# Reshaping an antibody Fv against ApaG

The antibody Fv studied here covered a surface formed mostly by the β-strands of *Brucella abortus* protein ApaG, where aromatic and aliphatic side chains lay among charged and polar ones.

Target sequence: MYSAVTRGIEVTVEPFYLEVQSEPEENRYVWGYRVTIVNNSSETVQLCSRYWQITDANGHVQEVRGSGVVGKQPVLDPGDSYQYSSGCPLTTSSGVMVGRYQMKGEDGAQFEIEIPAFSLDVPEQRRTLN

Starting Fv: VH: QVQLQESGPGLVKPSETLSLTCTVSGFSINDDDLHWVRQAPGKGLEWLGVIDTGGLILYNTPFTSRLTISVDTSKNQFSLKLSSVTAADTAVYYCARSDNNGLVHWGQGTLVTVSS VL: EIVLTQSPDFQSVTPKEKVTITCRASQSVINQLHWYQQKPDQSPKLLIKHASKLESGIPSRFSGSGSGTDFTLTINSLEAEDAATYYCQQAFRSLWTFGQGTKLEIK

All structures and outcomes were computed, by predicting each complex and assessing its interface, and none was measured. Antibody residues are labelled heavy or light and numbered sequentially along each chain; residues without a chain label belong to ApaG. Each mutant was built from, and compared with, the best design so far, called the working design.

## Light A91T/W96F

In CDR-L3, light A91 hydrogen-bonded through its backbone to target R34 and Q83, while light W96 grazed R34. The mutant slightly outperformed the starting Fv in silico and became the working design. Light F96 packed against R34, light T91 kept the Q83 bond, and heavy N101 also engaged Q83. Closer packing may have helped, but neither replacement was tested alone.

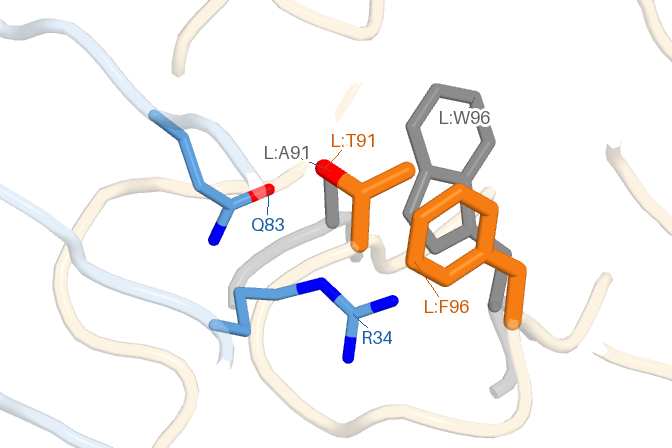
Light A91T/W96F beside R34 and Q83, with old side chains gray, new ones orange and target residues blue. Only one of the repeated predictions is pictured each time, with dashes for its possible hydrogen bonds; a bond that most other predictions lack is treated as absent in the text.

## Light N31P

Light N31, in CDR-L1, brushed V38, G79 and S81. Proline made binding less likely, by the model, and was discarded. It packed against V38, so the contacts offered no clear explanation.

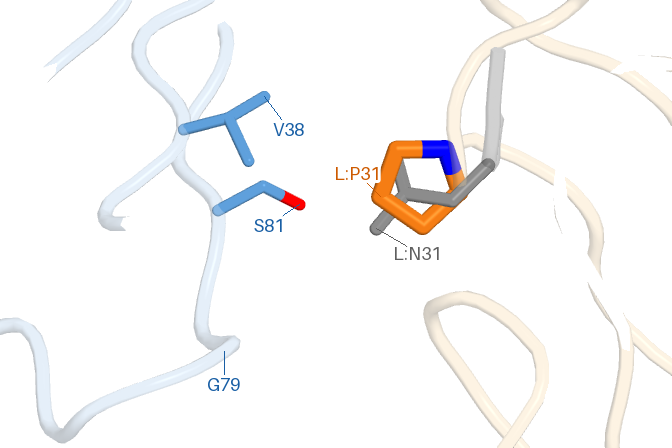
Light N31P with target V38, G79 and S81.

## Heavy D32E/I57R and light F92H

Heavy D32 in CDR-H1 formed a salt bridge with K72, heavy I57 in CDR-H2 made a backbone hydrogen bond to Q21, and light F92 lay against M1 and T12. This mutant underperformed in silico. Heavy E32 lost the bridge, while the other two positions kept their contacts. The lost bridge or histidine's more polar ring might have been responsible.

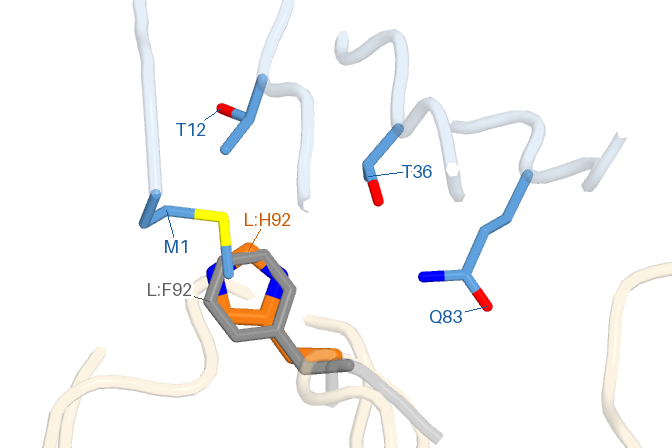
Light F92H with target M1, T12, T36 and Q83.

## Heavy I57N and light T91I

Heavy I57 and light T91 bonded through their backbones to Q21 and Q83, respectively. Replacing both left predicted binding about the same, and the working design stood. Light I91 kept its bond, as a backbone contact can with a different side chain, whereas heavy N57 only skimmed L18 and Q21.

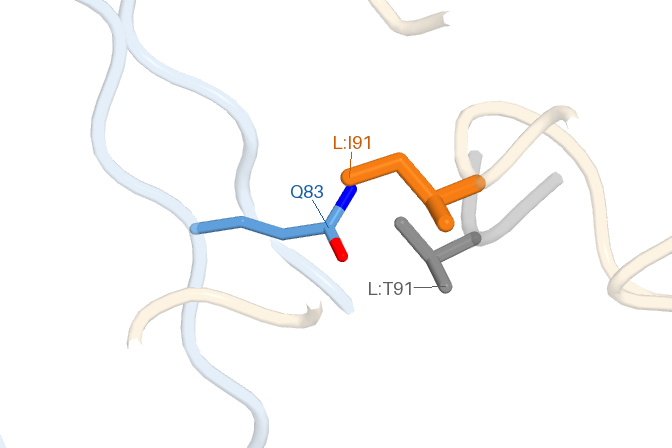
Light T91I with target Q83.

## Heavy L58R

Heavy L58, in CDR-H2, rested on F16. The arginine mutant outperformed the working design in silico and replaced it. Heavy R58 still covered F16, despite approaching the like-charged R34. Heavy N101 and light T91 gained hydrogen bonds to R34, suggesting that the benefit came from adjustments nearby.

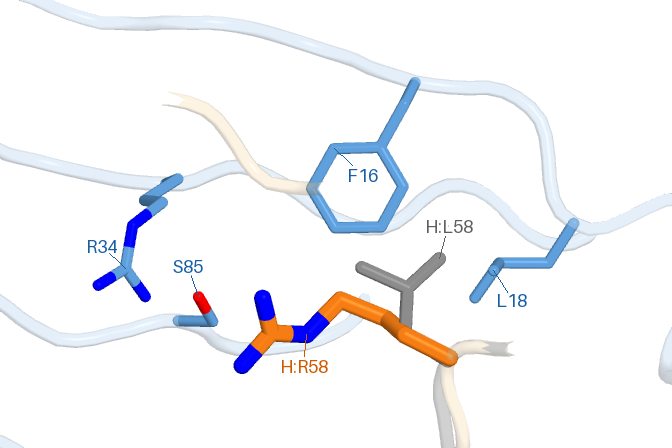
Heavy L58R with target F16, L18, R34 and S85.

## Heavy I57V and light Q32I

Heavy I57 now scarcely reached L18 and Q21, while light Q32 in CDR-L1 hydrogen-bonded to S81 and leaned on Q83. By the model, this mutant was more likely to bind, and both replacements were kept. Heavy V57 packed against Q21 and regained the backbone bond; light I32 lay across T36 and Q83. Added packing at either site may have outweighed the lost S81 bond.

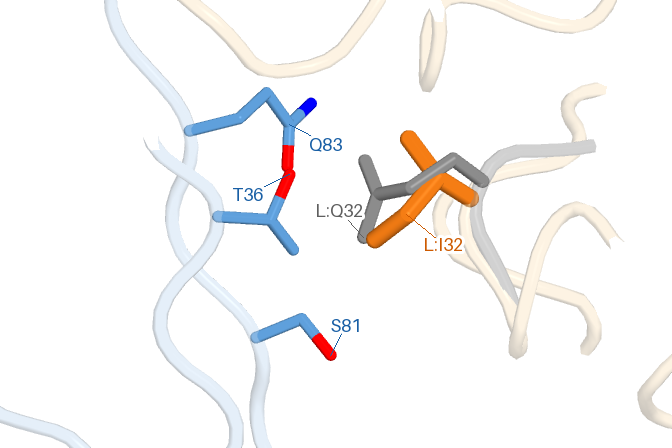
Light Q32I with target T36, S81 and Q83.

## Heavy L56F/V57S and light I32Q

Heavy L56 touched L18 and G87, heavy V57 held Q21, and light I32 covered T36 and Q83. The mutant performed about equally in silico and was not kept. Heavy F56 additionally reached V30 and S86, but heavy S57 and light Q32 gave up packing on Q21 and T36, respectively. Gains and losses perhaps cancelled.

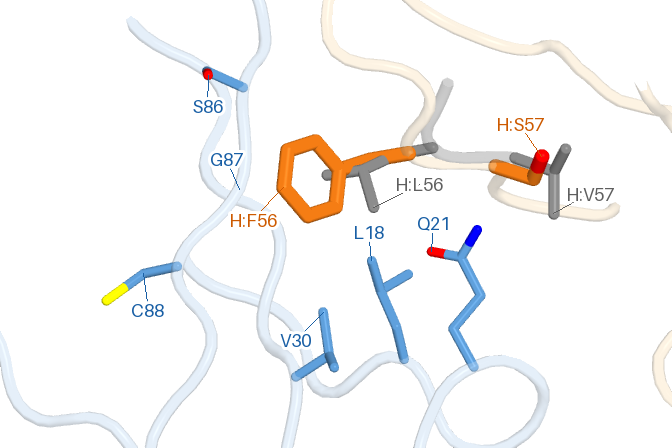
Heavy L56F/V57S with target L18, Q21, V30, S86 and G87.

## Heavy Y59I and light S94L

Heavy Y59 lay against V20. Light S94, in CDR-L3, touched F16 and hydrogen-bonded to E14 through both backbone and side chain. The mutant underperformed in silico. Heavy I59 made no lasting contact, and light L94 packed against E14, F16 and R34 but had no hydroxyl to offer E14. Either loss could have mattered.

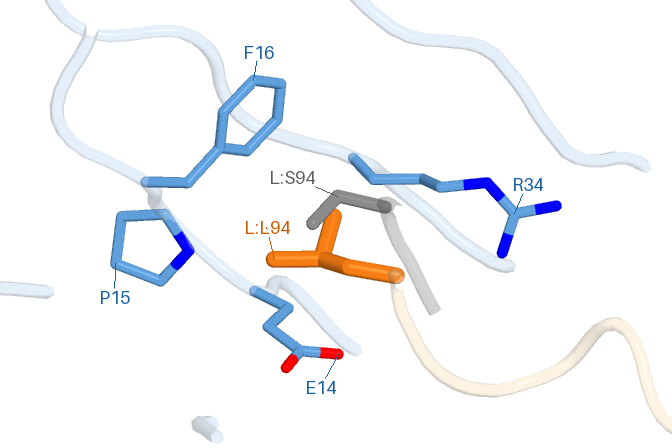
Light S94L with target E14, P15, F16 and R34.

## Light T91E

Light T91 hydrogen-bonded to R34 and Q83. Glutamate left the Fv about as likely to bind, by the model, so threonine stayed. Light E91 formed a salt bridge with R34, whose benefit may have been offset by the cost of stripping water from the charges.

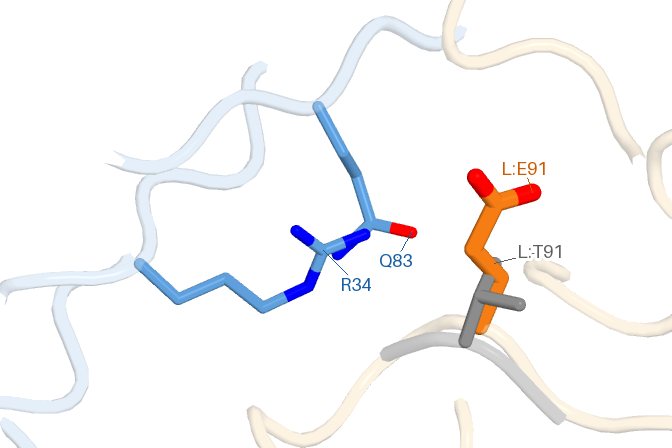
Light T91E with target R34 and Q83.

## Heavy D32Y/D52Y and light F96W

Heavy D32 paired with K72, heavy D52 in CDR-H2 grazed S85 and S86, and light F96 rested on R34. This combination outperformed the working design in silico and was carried forward. Heavy Y52 packed against F16 and S85, and heavy R58 no longer crowded R34. Because heavy Y32 lost steady contact and light W96 only brushed R34, the ring at heavy 52 was the likeliest contributor, though its effect was not isolated.

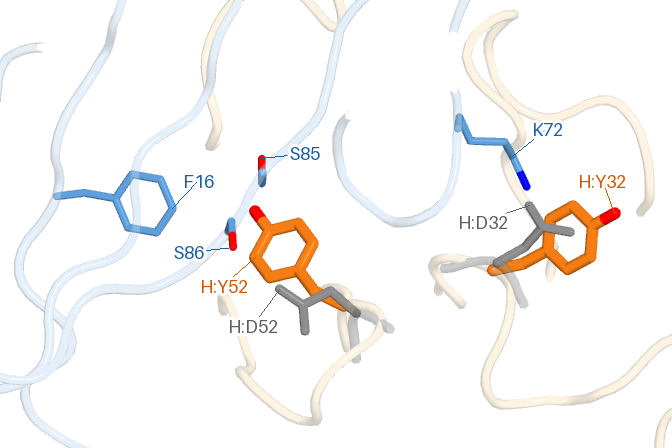
Heavy D32Y/D52Y with target F16, K72, S85 and S86.

## Heavy Y52F

Heavy Y52 lay against F16 and S85. Removing its hydroxyl made little difference in silico, and tyrosine was retained. Heavy F52 kept both contacts, suggesting that the ring did the packing.

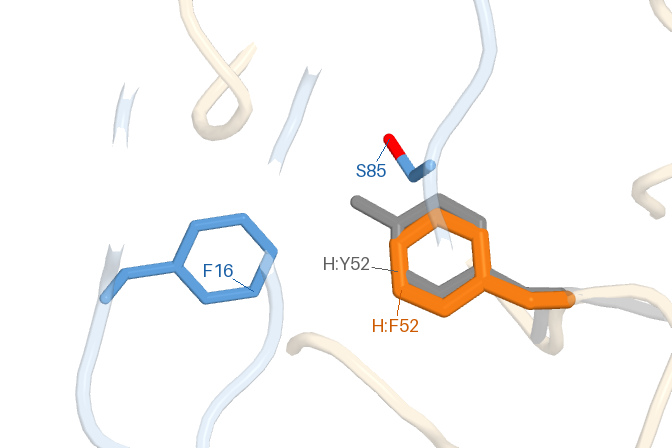
Heavy Y52F with target F16 and S85.

## Light N31P in a new background

Light N31 now lightly touched G79 and S81. The proline mutant roughly matched the working design in silico and was not adopted. Light P31 grazed S81, while heavy N100 lost hydrogen bonds and heavy N101 gained one. Proline's earlier penalty apparently depended on its surroundings.

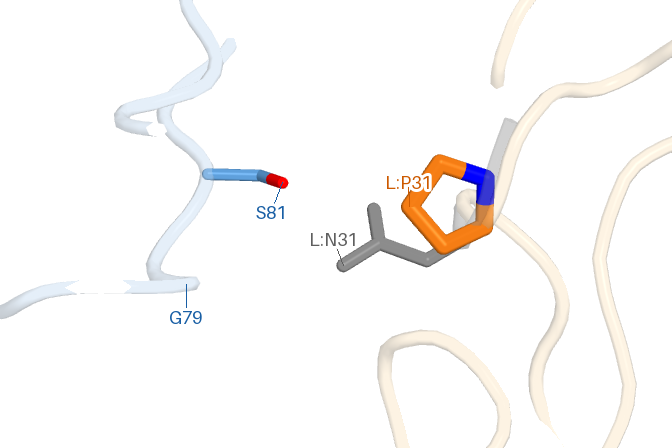
Light N31P with target G79 and S81.

## Heavy S98E and light I30L

Heavy S98 in CDR-H3 had no persistent target contact, and light I30 in CDR-L1 sat against V38. Predicted binding hardly changed, and neither replacement was kept. Heavy E98 also failed to engage the target, while light L30 skimmed E10, T12, T36 and V38. New contacts between heavy N101 and Q83 may have balanced looser packing elsewhere.

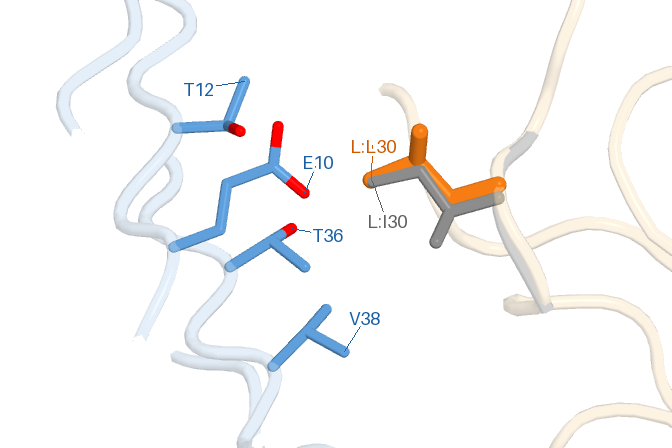
Light I30L with target E10, T12, T36 and V38.

## Light S94R

Light S94 hydrogen-bonded to E14 and nestled against F16 and R34. With arginine, the Fv was far less likely to bind, by the model. Light R94 gained a salt bridge with E14, but lost the R34 packing, and heavy L56 and V57 lost contacts with G87 and Q21. Together with the leucine mutant, this suggested that bulk here disturbed the wider fit.

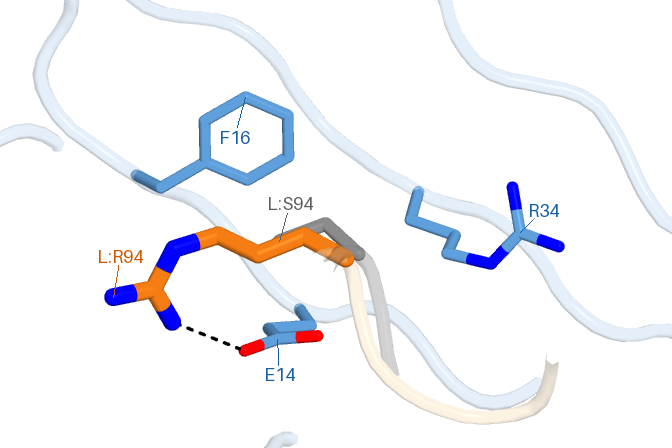
Light S94R with target E14, F16 and R34.

## Heavy V57I

Heavy V57 packed against Q21 and bonded to it through the backbone. Restoring isoleucine was about neutral in silico, so valine remained. Heavy I57 kept the bond without the packing, hinting that light Q32I had contributed more to the earlier joint gain.

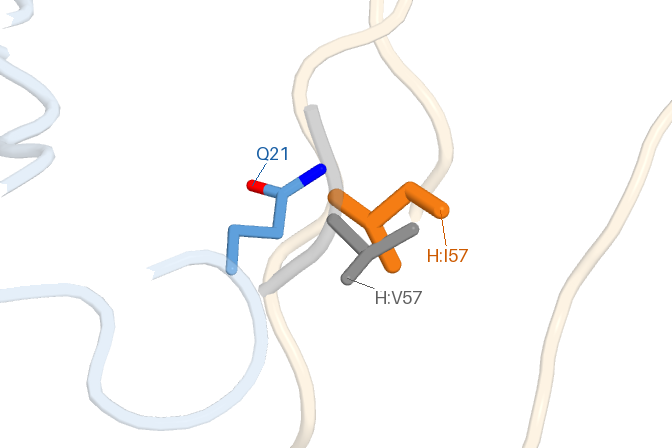
Heavy V57I with target Q21.

## The resulting design

The best design carried heavy D32Y/D52Y/I57V/L58R and light Q32I/A91T, with light 96 back to tryptophan. It far outperformed the starting Fv in silico, and its interface was predicted with confidence.

Final Fv: VH: QVQLQESGPGLVKPSETLSLTCTVSGFSINDYDLHWVRQAPGKGLEWLGVIYTGGLVRYNTPFTSRLTISVDTSKNQFSLKLSSVTAADTAVYYCARSDNNGLVHWGQGTLVTVSS VL: EIVLTQSPDFQSVTPKEKVTITCRASQSVINILHWYQQKPDQSPKLLIKHASKLESGIPSRFSGSGSGTDFTLTINSLEAEDAATYYCQQTFRSLWTFGQGTKLEIK

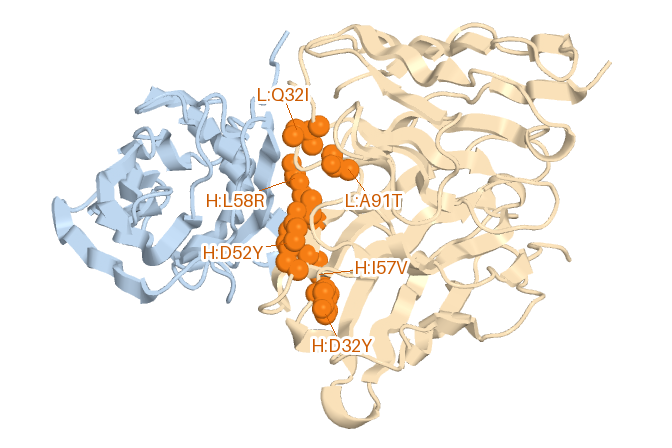
The final complex, with ApaG pale blue, the Fv pale orange and side chains that differ from the start as orange spheres.

## What ApaG wanted from a binder

In the heavy chain, the predictions favored an aromatic ring at 52 and arginine at 58, both against target F16. Heavy L56, V57 and Y59 extended the packing over L18, Q21 and V20, while heavy N100 bonded to the backbone of S81 and Q83.

In the light chain, they favored designs with isoleucine at 32 over target T36 and Q83, phenylalanine at 92 against M1 and T12, and especially a small serine at 94, bonded to E14. Light R93 and K53 supplied salt bridges to E14 and D80, although neither was varied. Light 91, which bonded largely through its backbone, tolerated quite different side chains.

The predictions argued most strongly against bulk at light 94, and gave no support to proline at light 31. New salt bridges did not by themselves improve predicted binding; the gains accompanied added packing that left the CDR-L3 hydrogen bonds largely in place.